The target was a DUF2642 domain-containing protein from Paenibacillaceae, and the sequence used may represent just one of its domains. Its binding site spanned several strands and the adjoining loops, with hydrophobic side chains interspersed among polar and charged ones.

Target sequence: MLLGKSNIHGCPAPQNITLVQRLQPLVGRTVTVFQPGFPKLTRTTGKLSNVTKSSFTVGTTVVVIQTSFFIVLNERVRRTLPVEVTATAEDIGELQGVLIRVGRGFIEFVQTPGRRVPTLFPLNLFTEVTCESEEE

Starting sequence of the 68-residue minibinder: MRFLFKFSRDPDEAERKVRRILKAAEGMSERNQTLVILVLLYSLEHALTPEDREKLERILQEFLERMA

Co-folded model of the target and the binder:
Amino acid sequence: MLLGKSNIHGCPAPQNITLVQRLQPLVGRTVTVFQPGFPKLTRTTGKLSNVTKSSFTVGTTVVVIQTSFFIVLNERVRRTLPVEVTATAEDIGELQGVLIRVGRGFIEFVQTPGRRVPTLFPLNLFTEVTCESEEE
Amino acid sequence: MRFLFKFSRDPDEAERKVRRILKAAEGMSERNQTLVILVLLYSLEHALTPEDREKLERILQEFLERMA
């Protein structure tokens, strides 16, 4: 269990926005949330609503922010930072992507360059996040 | 052992990798098994068509049911 902090290395300084603040302007838009569970996985696509400090709603499903989830946004992002992200989940493995932003307690990046649809990850999913800037 | 969660667009190759990852996950804690599944779902969402990933999602669900 993480001590409430992921190890973040080489990333830009976090923007001073929380996950709640990041979601607020998206209210009314369609998003997809993935929630793990036993014995059933949940994938819910619907309108984002009722964003509070502790929860948000996708369609009719209430998501508690302190649980494990990630959110795929249905917005195309015109710009990413020239920063590669490697997000490590314990000794299981790594996700890789191109950074959009680091917020307070979350990170936003795209994995597939040809599909510029960002995904929001609460940082508590990862034990380590490493960024590598591209320099010319 | 660490896996890179990045998949080719070939659904047969993706399935082979998914099954290897799940095999390695059989001895993990419930929390880590759930995290593996979450990361796999994310990775497959961007690599495959909805039709091709539907089979893999069923494999993931069956894994969870076996471990429950």

All structures and outcomes described here were computed, and none was measured in the laboratory.

Initially, the binder's N-terminal loop ran alongside target residues I92 to Q96, its helix 2 crossed target P36, F70 and L95, and its helix 3 lay beside the target stretch from F38 to R43. Every swap was made in the binder. Each mutant was built on and compared with the incumbent, the best design up to that point, and its swaps were carried forward only if it became the new incumbent.

The E30->R swap was predicted to improve binding. Both glutamate and arginine at this helix 2 position rested against target F38, while binder A68 gained a contact with target P39. Since no new salt bridge appeared, the contacts did not reveal why reversing the charge helped. This mutant became the incumbent.

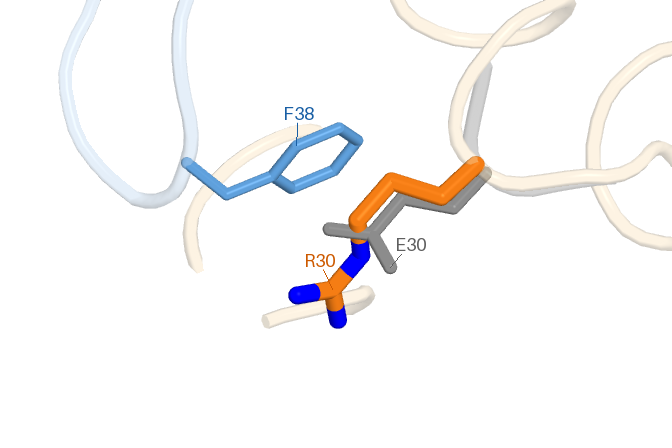
The E30->R swap beside target F38, with the old side chain in gray, the new one in orange and target residues in blue. In every panel, a dashed line is a polar contact in that particular model; the discussion ignores those that don't recur across predictions.

With E45->Y, predicted affinity rose sharply. The helix 2 glutamate had touched target F34 and formed a salt bridge with target R43; tyrosine lay against both and hydrogen-bonded to the arginine. Its ring probably covered this partly aromatic surface better while still offering a polar partner. The swap was kept, although the binder's N-terminal loop lost its backbone hydrogen bonds to target E94.

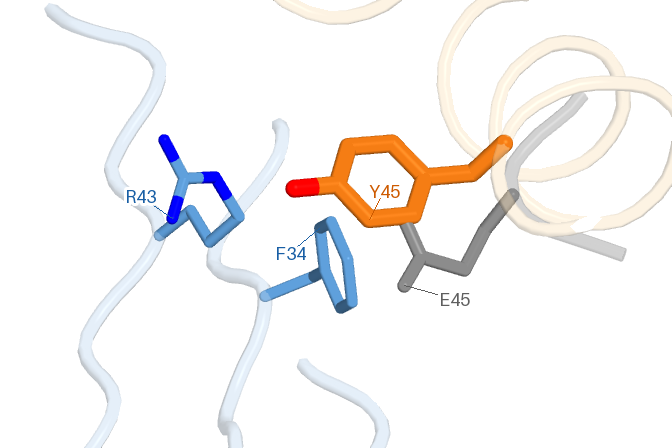
The E45->Y swap with target F34 and R43.

L64->A was predicted to impair binding. From helix 3, leucine had reached target F38, K40 and L41, whereas alanine met F38, P39 and L41. Binder E57 and L60 also parted from target L41, suggesting that the smaller side chain left the helix less snugly fitted to this loop.

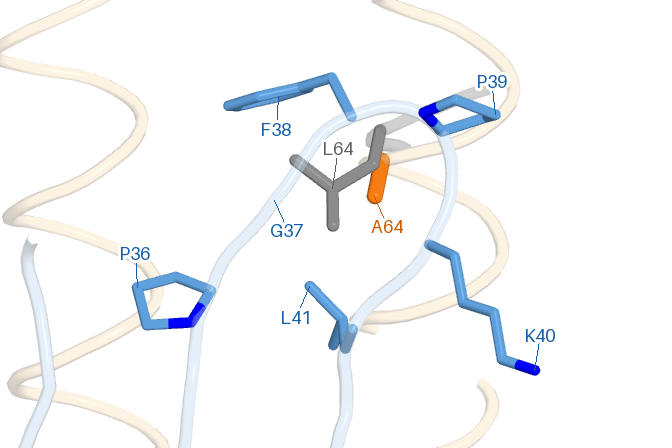
The L64->A swap against the target loop from P36 to L41.

The double mutant R31->Q/T34->Q was predicted to destabilize the complex severely. In helix 2, R31 had made a salt bridge with target E90 and a hydrogen bond to the backbone of target N124, but its replacement found no lasting partner. Binder Q34 stayed on target P36 and exchanged G37 for F38. Losing the charge pair was a plausible cause, although neither swap was examined alone.

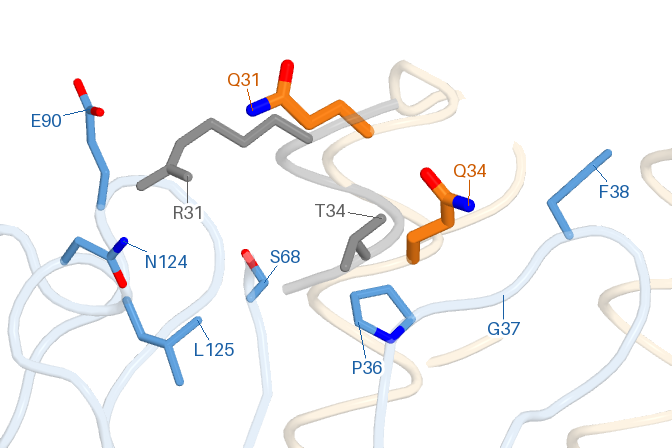
The R31->Q/T34->Q swaps near target P36, F38, E90 and N124.

Predicted affinity fell steeply with L41->A. Alanine on helix 2 retained the leucine's neighbors, target F34 and F70, and also approached the target's own L41. A methyl group presumably filled the space beside those aromatic rings poorly, however many residues lay nearby. Binder R31 and Y42 lost hydrogen bonds as well.

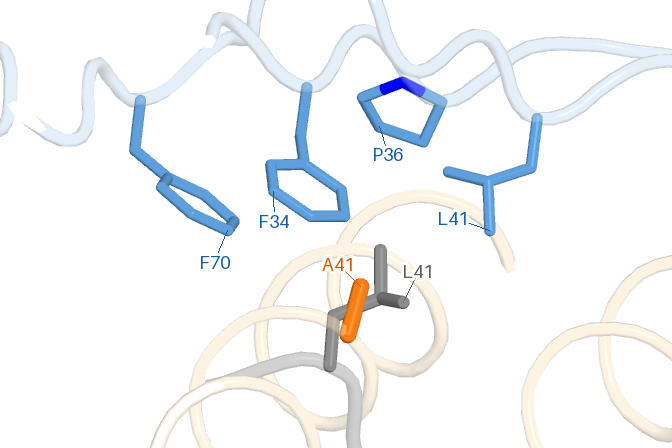
The binder's L41->A swap among target F34, P36, L41 and F70.

R2->K/S43->F was predicted to diminish binding greatly. In the N-terminal loop, arginine's salt bridge to target E94 gave way to a lysine that only grazed target D91 and I92. On helix 2, phenylalanine made little more contact than serine had, brushing target E94 and Q111. The salt bridge between binder R31 and target E90 also disappeared, and the damage could not be assigned to either swap.

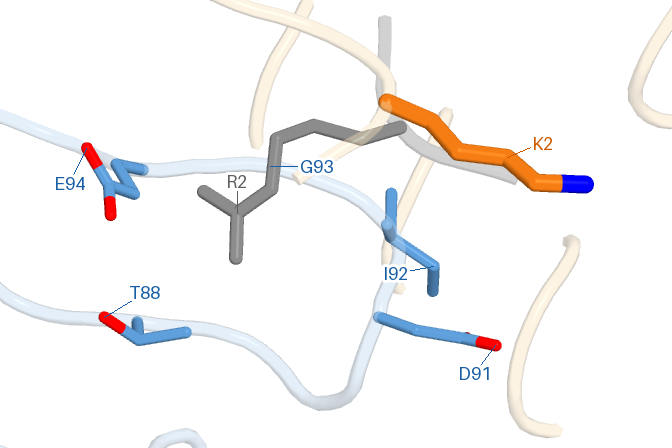
The R2->K swap near target D91, I92 and E94.

The F5->N mutant was predicted to impair binding severely. Phenylalanine in the N-terminal loop had lain over target I92 and G93, a nonpolar stretch of strand that a small polar amide would be expected to cover poorly. The mutant could not be placed reliably on the target, so its new contacts remained unknown.

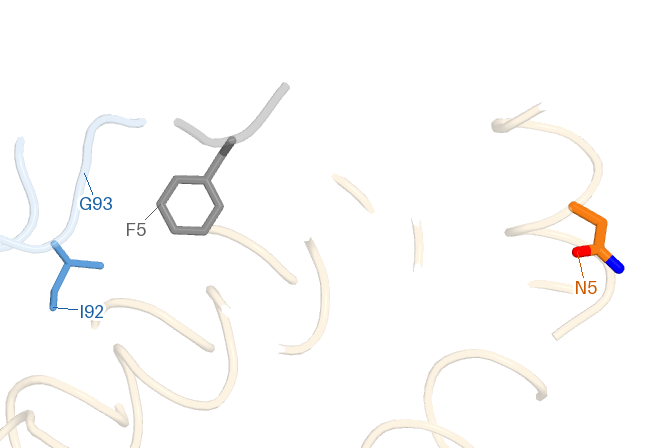
The F5->N swap, laid onto the incumbent's pose, with target I92 and G93.

For L38->A/Q61->E, predicted affinity dropped substantially. Alanine on helix 2 still met target P36 and F70 but fell short of target L125. On helix 3, glutamate touched target L41, having lost glutamine's contact with target K40 and its hydrogen bond to the L41 backbone. Reduced burial and the removal of an amide donor could each have contributed.

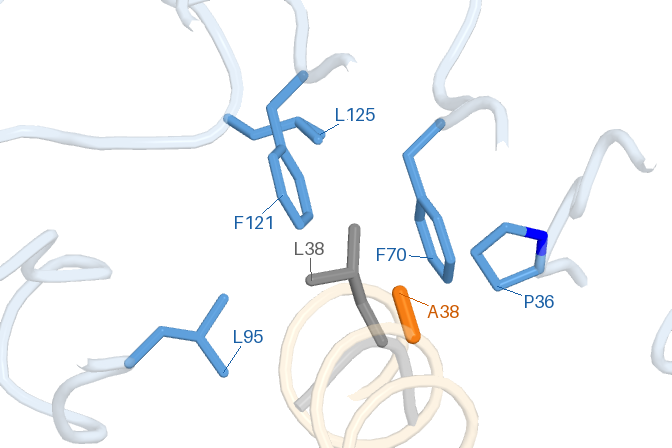
The L38->A swap with target P36, F70 and L125.

T34->V/A47->I left predicted affinity essentially unchanged, and the incumbent stood. Valine, similar in size to threonine, remained on target P36 and touched F38 in place of G37. Farther along helix 2, alanine had only skimmed target R115, and isoleucine made no consistent contact. The added hydrophobicity apparently found little extra surface to cover.

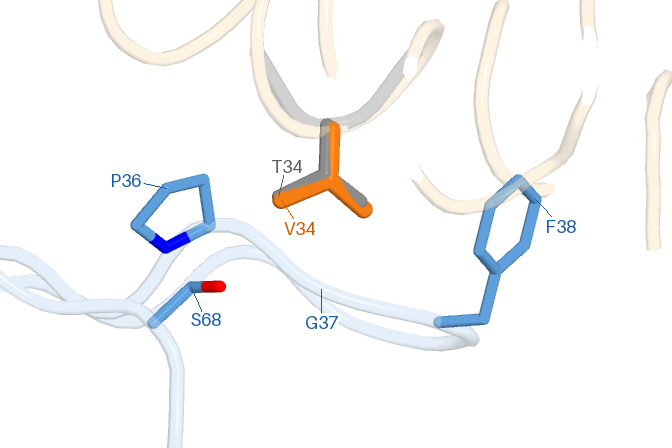
The T34->V swap beside target P36, G37 and F38.

T34->I was predicted to diminish binding. Isoleucine preserved threonine's contacts with target P36 and G37 and added F38, so no lost contact accounted for the result. Taken with the valine and glutamine mutants, each of which carried a second swap, it hinted that this loop accommodated a compact side chain more easily than a longer one.

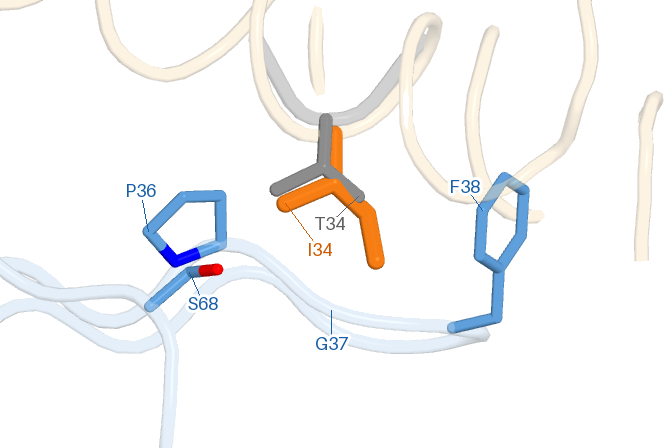
The T34->I swap beside target P36, G37 and F38.

Together, R30->K/A68->Q were predicted to destabilize the complex markedly. Lysine leaned on target F38 as arginine had, and the C-terminal glutamine was, like alanine, only marginally in contact with that loop. Binder R31 and Y42 lost hydrogen bonds to the target backbone, but the local changes did little to explain so large an effect.

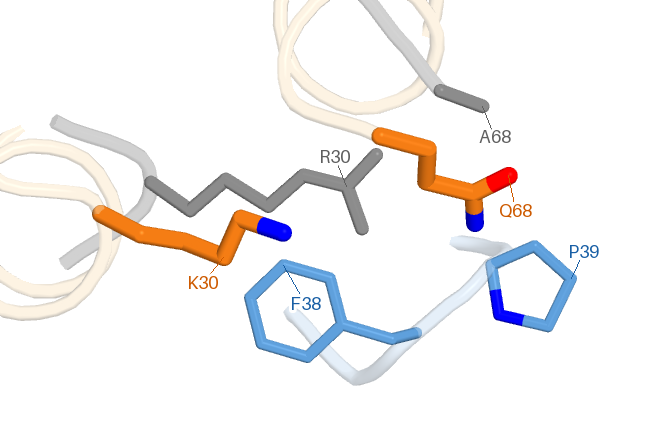
The R30->K/A68->Q swaps with target F38 and P39.

M28->V brought a large fall in predicted affinity. Methionine, in the loop before helix 2, had made glancing contact with target I92, which valine did not sustain. That loss seemed too small to be the whole cause. The β-branched residue may have altered the seating of helix 2, since binder Q33 left target F38 and binder Y42 lost its hydrogen bonds to the target.

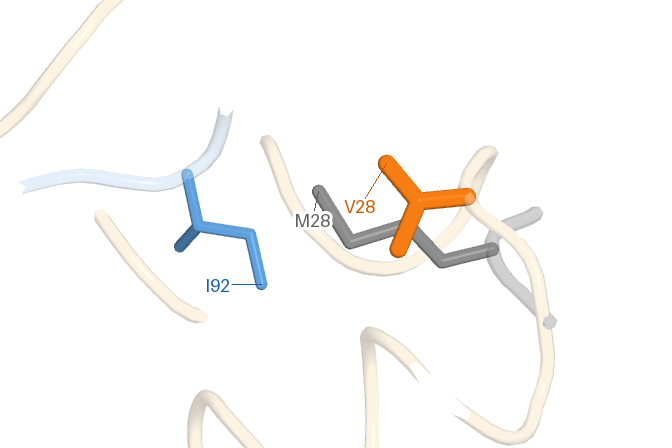
The M28->V swap near target I92.

Y42->K was predicted to impair binding drastically. This helix 2 tyrosine had nestled among target L95, F109, Q111 and F121, hydrogen-bonding to the backbone of target Q96 and, through its own backbone, to Q111. No dependable arrangement emerged for the lysine mutant, perhaps because burying a charge in such hydrophobic surroundings was too costly.

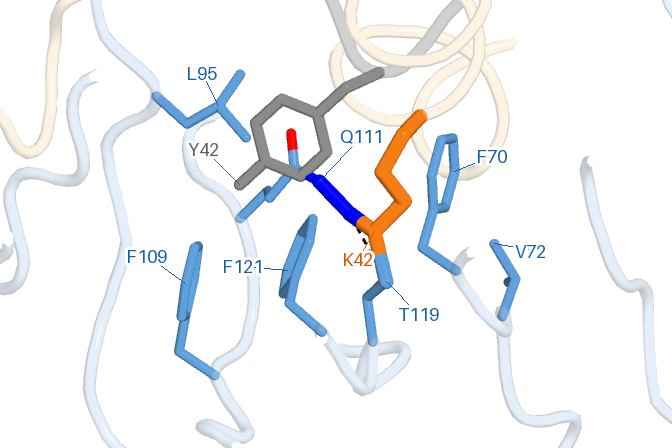
The Y42->K swap among target L95, F109, Q111 and F121.

Y42->A was predicted to destabilize the complex, though less than lysine had. Alanine touched target F70, L95 and F121 and kept the backbone hydrogen bond to Q111, but no longer reached F109 or Q96. Binder V39 also lost target L95. A small neutral residue thus seemed to fit while leaving the site underfilled.

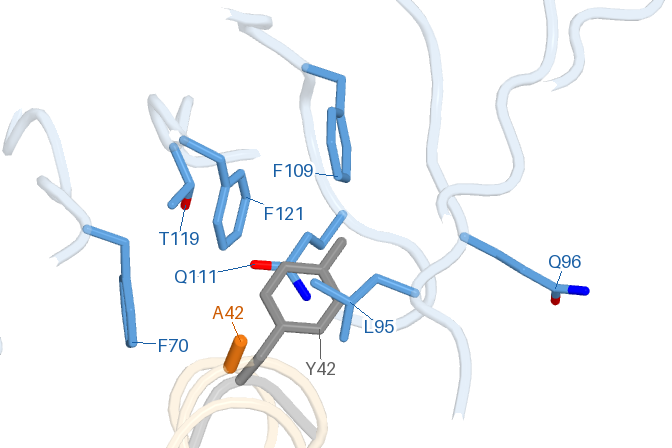
The Y42->A swap with target F70, L95, Q96, F109, Q111 and F121.

V39->F/Y42->S was predicted to boost binding. Where valine on helix 2 had reached only target L95, phenylalanine engaged A89, I92, L95 and F126. Serine sat against target F70 and F121 and hydrogen-bonded to Q111. The N-terminal loop regained its backbone pairing with target E94, while binder R31 lost its salt bridge and binder Y45 let go of target R43. Shrinking one side chain may have made room for the other to grow, although their separate contributions were unresolved. Both swaps passed into the incumbent.

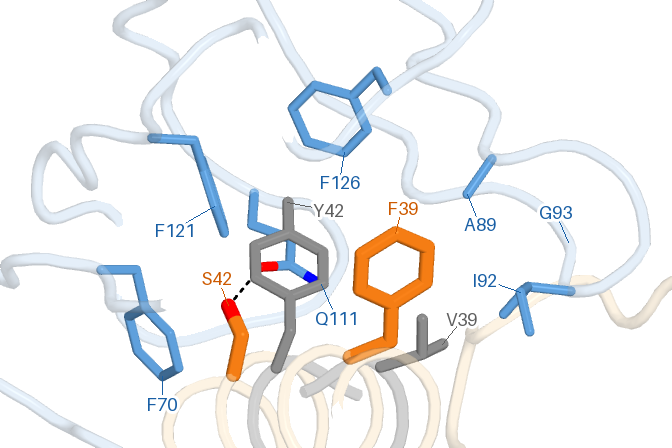
The V39->F/Y42->S swaps with target F70, A89, I92, Q111, F121 and F126.

Predicted affinity rose with R53->F. Arginine on helix 3 had held a positive charge close to target R43 and R115, whereas phenylalanine settled against target F34 and R43. The swap probably both relieved repulsion and added nonpolar contact. Binder E57, Q61 and L64 also picked up contacts along the neighboring target loop, and this mutant took over as incumbent.

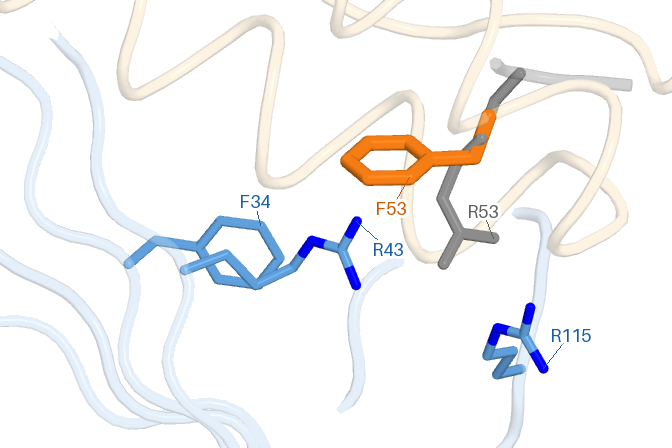
The R53->F swap with target F34, R43 and R115.

S43->T was predicted neither to improve nor to impair binding appreciably, and was not retained. Serine on helix 2 had by now formed a hydrogen bond with target Q111, whereas threonine made only faint contact with Q111 and L95. New contacts from binder H46 to target V72 and V117 may have offset the lost bond.

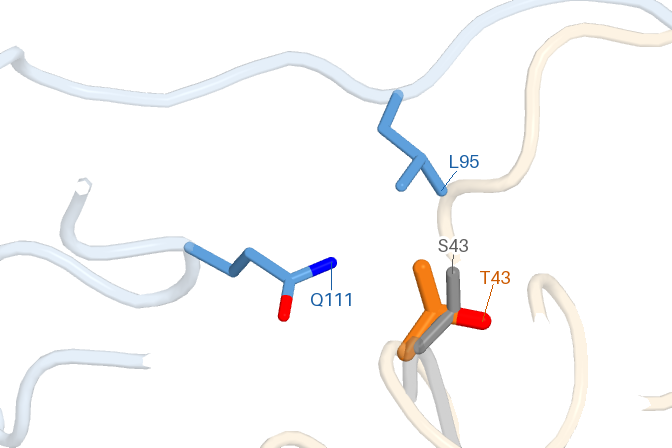
The S43->T swap near target L95 and Q111.

With L38->M, predicted affinity held roughly steady. Methionine reproduced leucine's contacts with target P36, S68, F69, F70 and L125, missing only F121. A flexible hydrophobic side chain of similar size appeared to serve this part of helix 2 about equally well, and the incumbent kept its leucine.

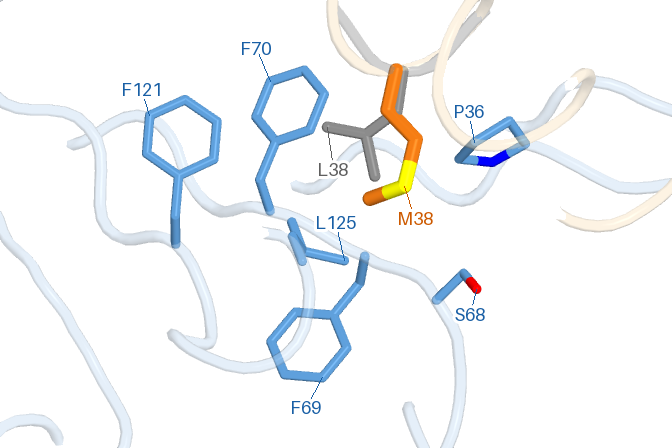
The L38->M swap among target P36, S68, F69, F70, F121 and L125.

The best design overall carried E30->R/V39->F/Y42->S/E45->Y/R53->F. Its predicted affinity was far above that of the start, and its interface was modelled with confidence.

Final sequence: MRFLFKFSRDPDEAERKVRRILKAAEGMSRRNQTLVILFLLSSLYHALTPEDFEKLERILQEFLERMA

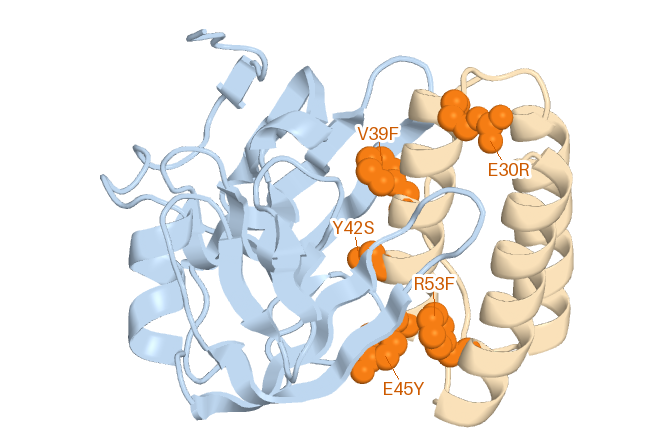
The final complex, with the target in pale blue, the binder in pale orange and side chains that differ from the start as orange spheres.

The predictions favored a binder whose helix 2 presented substantial hydrophobic side chains: leucine or methionine at 38 against target P36, F70 and L125, leucine at 41 against target F34 and F70, and phenylalanine at 39, paired with serine at 42, toward target I92, L95 and F126. Near target F34 and R43, aromatic residues at binder positions 45 and 53 were preferred to the original charged ones. On the flanks, the preferred designs kept binder F5 over target I92 and G93, binder L64 on the loop around target F38, and methionine at 28. Arginine was favored over glutamate at binder position 30, while support for binder R2, R31 and Q61 came only from double mutants.

The predictions disfavored trimming binder L41 or L64 to alanine, placing asparagine at 5 or lysine at 42, enlarging residue 34, and leaving a positive charge at 53 beside the target's arginines. Backbone pairing with target E94 appeared in both better and worse mutants, so it was no guide by itself. What this target favored in the models was well-fitted nonpolar and aromatic packing, with neighboring side chains sized to suit one another.